Mutating a nanobody against a glutaredoxin domain protein

The target is a glutaredoxin domain-containing protein from Flavobacteriaceae, or possibly one domain of it. The nanobody's site spans helices and loops, where charged and polar side chains lie beside hydrophobic ones.

Target sequence: MKKSTAIILFLMLCLGQQLSAQQNQSKTTPVSEKKVMIVYGSDECHHCTDTKKYLKENNIEFVFYDIDKNQEALKEMLFKLKNANISLNNLSIPVIDKQGVIFTNDIPFEAFLKKLN

Starting nanobody: EVQLVESGGGVVQPGGSLRLSCAASGFTVSRNTMYWYRQAAGIERELIAAILASGGTFYVDSVKGRFTISRDNSENTMYLQMNSLRAEDTGLYYCARINGGSGGSSEEEATKLSWGQGTLVTVSS

Computed backbone of the complex, before any changes:
Amino acid sequence: MKKSTAIILFLMLCLGQQLSAQQNQSKTTPVSEKKVMIVYGSDECHHCTDTKKYLKENNIEFVFYDIDKNQEALKEMLFKLKNANISLNNLSIPVIDKQGVIFTNDIPFEAFLKKLN
Amino acid sequence: EVQLVESGGGVVQPGGSLRLSCAASGFTVSRNTMYWYRQAAGIERELIAAILASGGTFYVDSVKGRFTISRDNSENTMYLQMNSLRAEDTGLYYCARINGGSGGSSEEEATKLSWGQGTLVTVSS
Repeated sequence: MKKSTAIILFLMLCLGQQLSAQQNQSKTTPVSEKKVMIVYGSDECHHCTDTKKYLKENNIEFVFYDIDKNQEALKEMLFKLKNANISLNNLSIPVIDKQGVIFTNDIPFEAFLKKLN
Repeated sequence: EVQLVESGGGVVQPGGSLRLSCAASGFTVSRNTMYWYRQAAGIERELIAAILASGGTFYVDSVKGRFTISRDNSENTMYLQMNSLRAEDTGLYYCARINGGSGGSSEEEATKLSWGQGTLVTVSS
């Protein structure tokens, strides 16, 4: 029996492995990275606490940063507000980053909450 | 009633120093993030520094390394030490805090900063 049978089997195994790798890469083709909502606020702030409650009740994923305790979060919040051309003269919390859309608690609170959906 | 009273402004030559004070009543300075703003003639107030309730600090690039924010809890007072003063530091200096950081709050409280009257700093040769 000639070595030809072993060569054919070896080639089929290599092709199977290559096809599987290509399918995995194609199935993992990057989808645009999605960012969770970021909430900048304070645990001492009633509207911040109520905002977290609203997000939880509506099953909206978020990350909360306390700007009274975390100086890097404060710096990040202020940078985002400036870049969004939001005046720091009327700084109010919570501040929301909704997938790159920045807004603050500067309208009636129920209207503010509706913007989170 | 919340009150903020700034003091310590004056006339100083370039390269000089001043220390500003922000005396607070109606709330506890050390439990709040406190802010310094300044306003030059003809422009909008700008945030320049903050001290967090935790004691962490933030400075804008134009004052970093020259200004130092601090507080004295026994006096319920925040300070801004200003060194190496420049003509562009001339302006009215305000301290501020975000309302709603100390308990019961309303929509009005959550949307307001509390401000002092300001203290004038003039840097001129």

The structures and effects on binding are a prediction model's presumably reasonable guesses, and none is measured. Residues are numbered sequentially along each chain, not by an antibody scheme. Each round mutates the parent, meaning the best design so far, and mutations carry forward only when a variant becomes the new parent.

Q: Round 1 puts phenylalanine in place of Leu113 in the binder's CDR3. How does it fare?

A: It is expected to be a weaker binder than the parent. Leucine rests against target Leu91, whereas phenylalanine only grazes target Asn89 and Asn90. The rigid ring may fit this hydrophobic spot poorly. New contacts elsewhere, binder Tyr35 against target Leu74 and a backbone hydrogen bond from binder Asn99 to target Ile93, do not compensate.

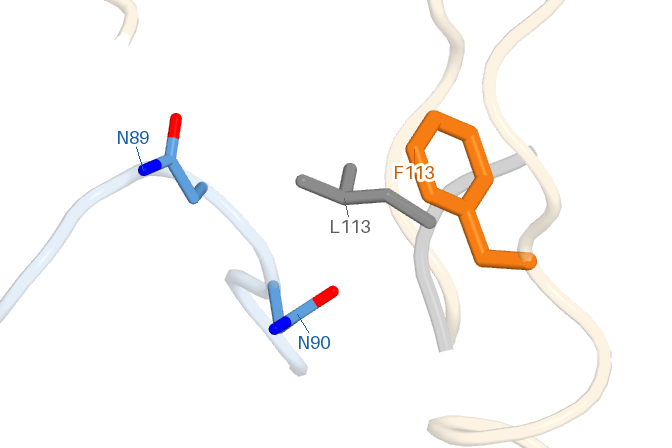
Phenylalanine (orange) in place of binder Leu113 (gray, overlaid on the new pose), with target Asn89 and Asn90 (blue). Here and below, any dashes link polar atoms that lie close in one sampled model; only those that persist from model to model count as bonds in the text.

Q: What does leucine in place of Thr33, in the binder's CDR1, do in round 2?

A: The mutation is expected to reduce affinity. Leucine lies against target Ile67, Asp68 and Leu74 and bonds to Asp68 through its backbone, but threonine's side-chain hydrogen bond to Asp68 is gone. That carboxylate probably prefers a hydroxyl neighbor to a hydrocarbon.

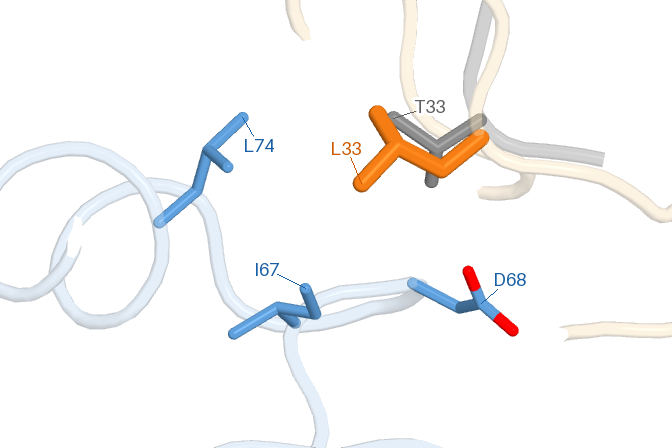
Leucine in place of binder Thr33, with target Ile67, Asp68 and Leu74.

Q: Round 3 tries isoleucine in place of Thr57 in the binder's CDR2. What follows?

A: A weaker binder is expected. Both residues hydrogen-bond to target Gln71 through the backbone, so the contacts do not explain the decline.

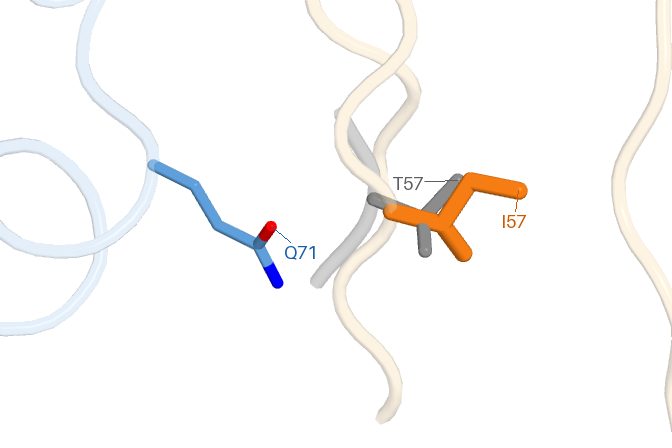
Isoleucine in place of binder Thr57, with target Gln71.

Q: In round 4, what comes of alanine in place of Ser105 in the binder's CDR3?

A: Affinity is expected to stay about the same, and the parent is kept. Neither residue touches the target steadily, so the hydroxyl seems dispensable. Elsewhere, binder Ile98 gains contact with target Ser92, without evident benefit.

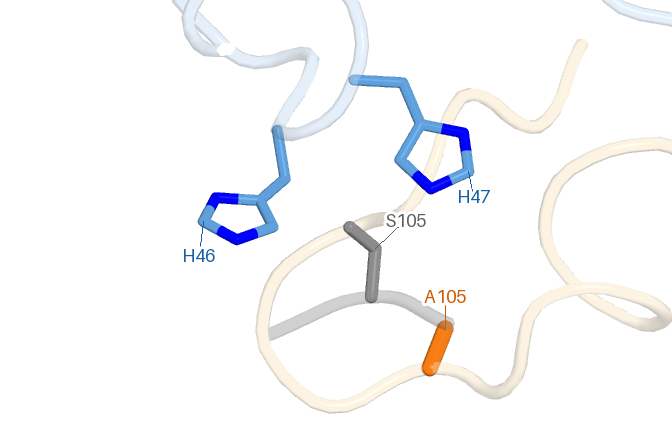
Alanine in place of binder Ser105, with target His46 and His47.

Q: Round 5 puts serine in place of Ala110, also in the binder's CDR3. How does it compare?

A: It is expected to bind about as well as the parent, which stays. Alanine has no stable contact here, and serine merely brushes target His47, probably too lightly to matter. Binder Ile98 again meets target Ser92.

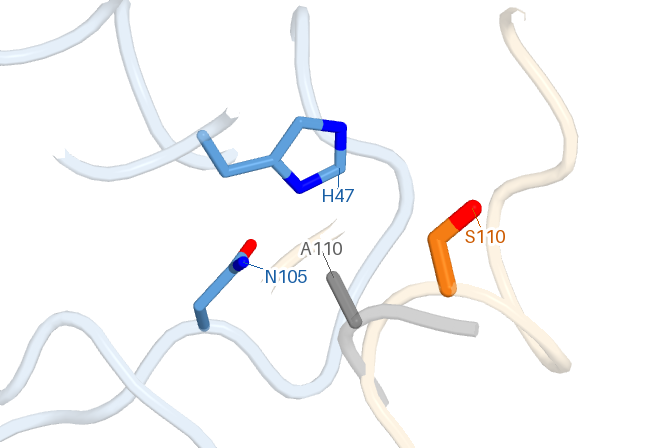
Serine in place of binder Ala110, with target His47 and Asn105.

Q: What happens in round 6, with aspartate in place of Ala53 in the binder's CDR2?

A: This is expected to reduce affinity. Aspartate keeps alanine's packing and backbone hydrogen bond with target Asp68 and adds a salt bridge to target Lys69. However, it brings a negative charge close to Asp68, and binder Ser54 loses its backbone bond to that residue. These costs likely outweigh the salt bridge.

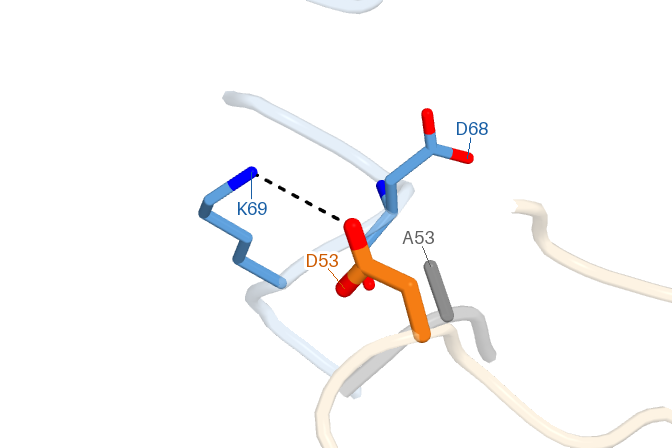
Aspartate in place of binder Ala53, with target Asp68 and Lys69.

Q: Round 7 introduces glutamate in place of Phe58 in the binder's CDR2. What is the effect?

A: The variant is expected to be a weaker binder. Phenylalanine lies on Lys75 and Leu78 of a target helix. Glutamate keeps Lys75 and touches and hydrogen-bonds to target Gln71, but leaves Leu78, while binder Tyr35 loses target Leu91. Partly burying a charge without a salt bridge may be the cost.

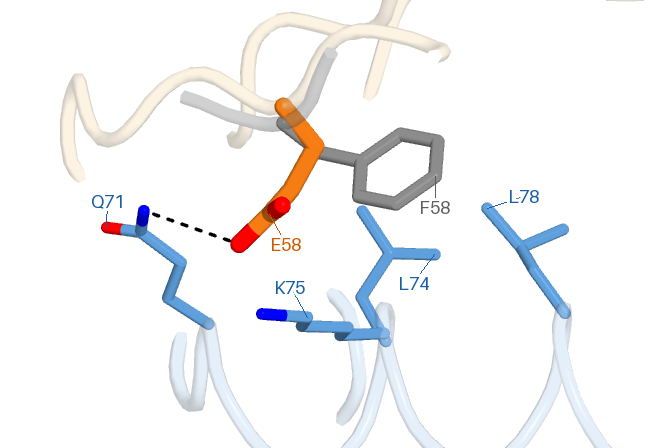
Glutamate in place of binder Phe58, with target Gln71, Leu74, Lys75 and Leu78.

Q: How does aspartate in place of Ser54, in the binder's CDR2, fare in round 8?

A: Reduced affinity is expected. Aspartate still rests on target Lys69 but loses serine's backbone hydrogen bond with target Asp68. As in round 6, an acid in this loop may unsettle its pairing with the acidic Asp68.

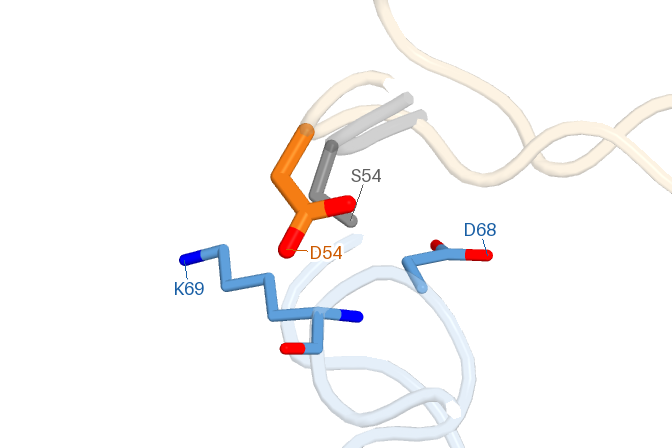
Aspartate in place of binder Ser54, with target Asp68 and Lys69.

Q: Round 9 puts glutamine in place of the binder's Phe58. What results?

A: Little change in affinity is expected, so phenylalanine stays. Glutamine gives up target Leu78, but lies along target Gln71, Leu74 and Lys75 and hydrogen-bonds to the Gln71 backbone. Its shape resembles glutamate's, which suggests that charge, more than the loss of Leu78, is the trouble in round 7.

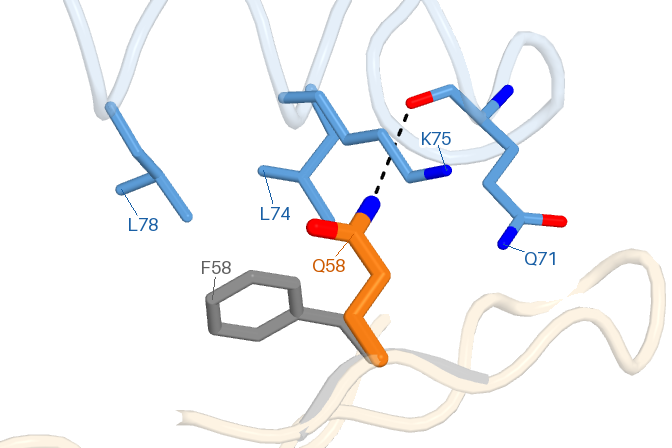
Glutamine in place of binder Phe58, the old binder overlaid on the new pose, with target Gln71, Leu74, Lys75 and Leu78.

Q: What about methionine in place of the binder's Phe58, in round 10?

A: It is expected to be a comparable binder, and the parent is unchanged. Methionine covers target Lys75 and Leu78 as phenylalanine does, so a flexible hydrophobic chain can apparently stand in for the ring.

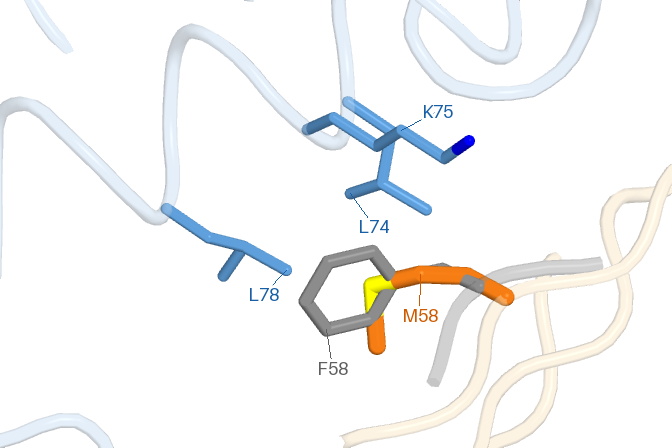
Methionine in place of binder Phe58, with target Leu74, Lys75 and Leu78.

Q: Round 11 combines arginine in place of Ser54 in the binder's CDR2 with tryptophan in place of Glu107 in its CDR3. How does the pair do?

A: Together they are expected to reduce affinity. Arginine keeps the backbone bond with target Asp68 and the contact with target Lys69, but sets a positive charge beside that lysine. Tryptophan reaches target Pro108, whereas glutamate has no steady partner, and binder Ile98 gains target Ser92. Repulsion is a plausible cause, though neither mutation is tested alone.

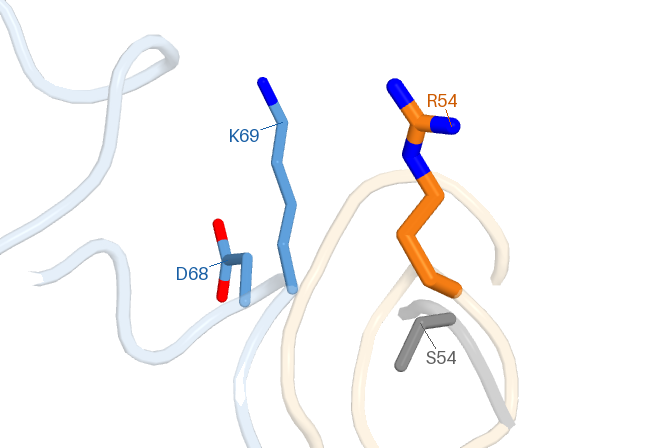
Arginine in place of binder Ser54, with target Asp68 and Lys69.

Q: Round 12 tries tyrosine in place of the binder's Phe58. What follows?

A: Tyrosine is expected to enhance affinity, and this variant becomes the parent. It sits on target Lys75 and Leu78 just as phenylalanine does, so its contacts do not account for the gain. Perhaps the hydroxyl suits a partly exposed position while the ring preserves the packing.

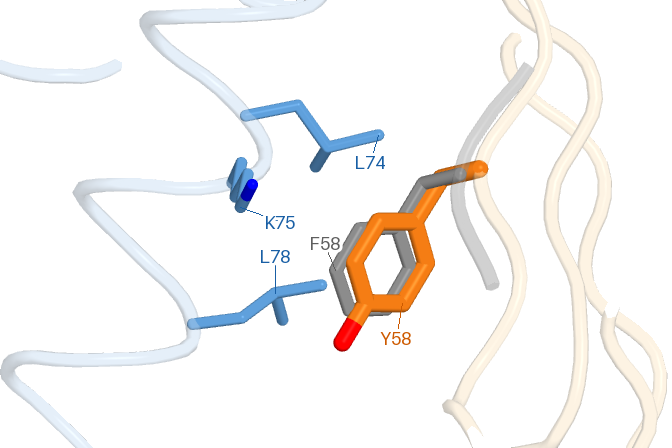
Tyrosine in place of binder Phe58, with target Leu74, Lys75 and Leu78.

Q: In round 13 the binder takes glutamine in place of Ser54 and serine in place of Leu113. What is the effect?

A: A far weaker binder is expected. Glutamine retains the contacts with target Asp68 and Lys69. This parent's Leu113 nestles against target Asn89, Asn90 and Leu91, while serine scarcely reaches Asn90. The nanobody shifts on the target, and binder Leu47 loses target Leu78. Removing a hydrophobic anchor could explain this, but the two mutations' effects cannot be separated.

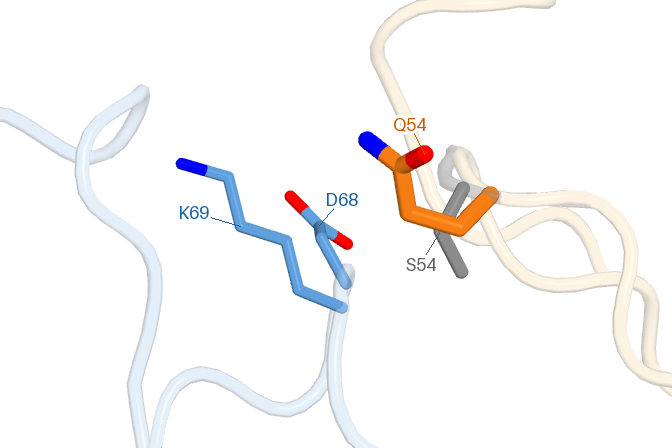
Glutamine in place of binder Ser54, with target Asp68 and Lys69.

Q: Round 14 pairs tyrosine in place of Leu52 in the binder's CDR2 with valine in place of Leu113 in its CDR3. How does it compare?

A: The pair is expected to reduce affinity greatly. In the parent, Leu52 fits among target Asp68, Lys69, Asn70, Gln71 and Leu74, and Leu113 lies on the target loop from Asn89 to Leu91. The variant cannot be placed reliably on the target, so there are no new contacts to interpret. Tyrosine may be too bulky, valine too short, or both.

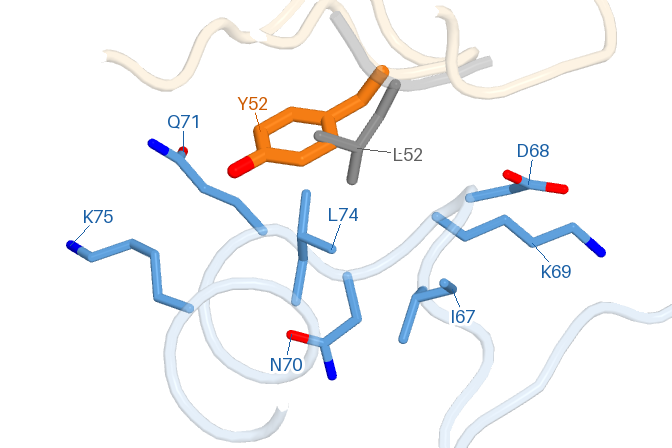
Tyrosine in place of binder Leu52, with target Ile67 through Gln71, Leu74 and Lys75.

Q: What does glycine in place of Thr111, in the binder's CDR3, do in round 15?

A: The result is expected to be a stronger binder and becomes the parent, carrying Tyr58 and Gly111. Threonine's packing against target His47 gives way to a hydrogen bond between the backbones of glycine and target Ile93. Binder Glu107 and Ala110 gain backbone bonds to His47, although Glu107 also nears the like charge of target Asp50. Glycine's small size and flexibility probably let the loop settle closer.

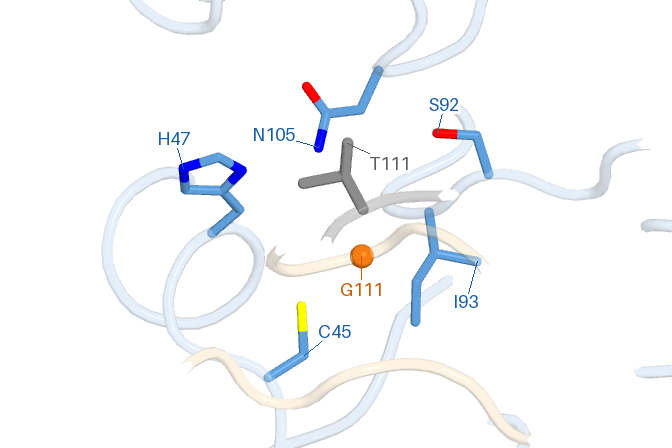
Glycine in place of binder Thr111, with target Cys45, His47, Ser92, Ile93 and Asn105.

Q: Round 16 puts aspartate in place of Glu107 and glutamate in place of Ala110 in the binder's CDR3. What results?

A: Affinity is expected to hold roughly level, so the parent stays. Aspartate is clear of target Asp50, and packs against and hydrogen-bonds to target His47 with its side chain. Ala110 touches His47 and bonds through its backbone to His47 and target Asn105; Glu110 instead lies along target Cys45, His46 and His47 and bonds to the His46 backbone. Binder Gly100 loses its own backbone bond to His46, so gains and losses may cancel.

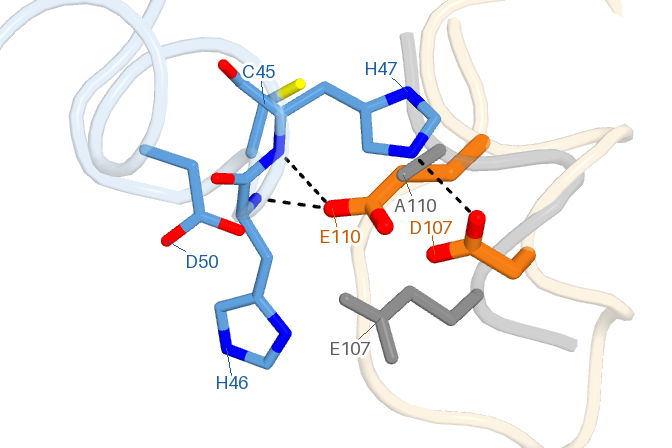
Glutamate in place of binder Ala110 and aspartate in place of binder Glu107, with target Cys45, His46, His47 and Asp50.

Q: Round 17 combines valine in place of Asn32 in the binder's CDR1 with aspartate in place of Glu107 in its CDR3. How does the pair do?

A: It is expected to enhance affinity, and both mutations are kept. Asparagine has no steady contact, whereas valine rests on target Glu44. The shorter aspartate keeps the backbone bond to target His47 without crowding target Asp50. Binder Thr33 adds hydrogen bonds to the backbone of target Ile67 and, through its own backbone, to target Asp68, while the binder's Glu44 loses its bond to target Ser87. Better CDR1 seating and less repulsion may both contribute, but neither mutation is isolated.

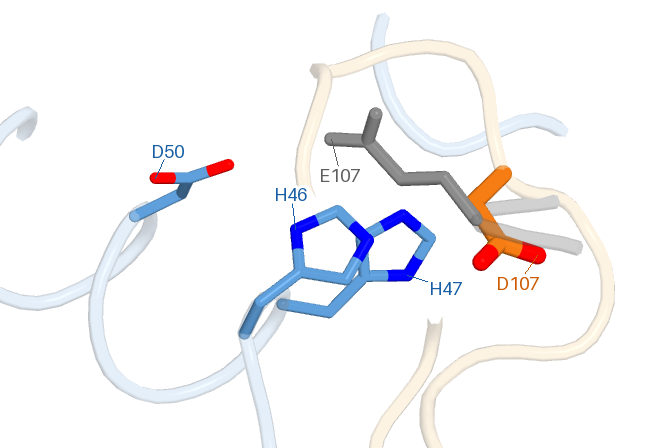
Aspartate in place of binder Glu107, with target His46, His47 and Asp50.

The best design overall carries Val32, Tyr58, Asp107 and Gly111. It is expected to be a far stronger binder than the start, and its interface is predicted with confidence.

Final nanobody: EVQLVESGGGVVQPGGSLRLSCAASGFTVSRVTMYWYRQAAGIERELIAAILASGGTYYVDSVKGRFTISRDNSENTMYLQMNSLRAEDTGLYYCARINGGSGGSSDEEAGKLSWGQGTLVTVSS

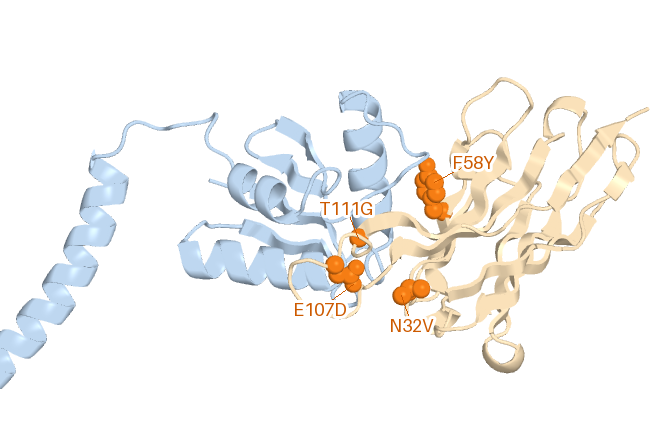
The whole final complex, with the target pale blue, the binder pale orange and the side chains that differ from the start as orange spheres.

The predictions favor a binder that meets target Asp68 and Lys69 with uncharged residues: a hydroxyl at binder position 33, leucine at 52, and small side chains at 53 and 54 whose backbones pair with Asp68. Against target Lys75 and Leu78 they favor tyrosine at binder position 58, with phenylalanine, methionine and glutamine behind it. Binder Tyr35, Tyr37, Leu47, Ile98 and Leu113 supply hydrophobic packing against the target's Leu78, Leu88, Leu91 and Ile93.

In CDR3 they favor glycine at 111, with the loop's backbone bonding to target His46, His47, Ile93 and Asn105. Binder Val32 and Asp107 are favored as a pair, in a design where binder Arg31 forms a salt bridge with target Glu44. They disfavor acids at binder positions 53, 54 and 58, leucine at 33, isoleucine at 57 and phenylalanine at 113. Tyrosine at 52, longer side chains at 54, tryptophan at 107 and smaller residues at 113 also look risky, though that evidence comes only from paired mutations.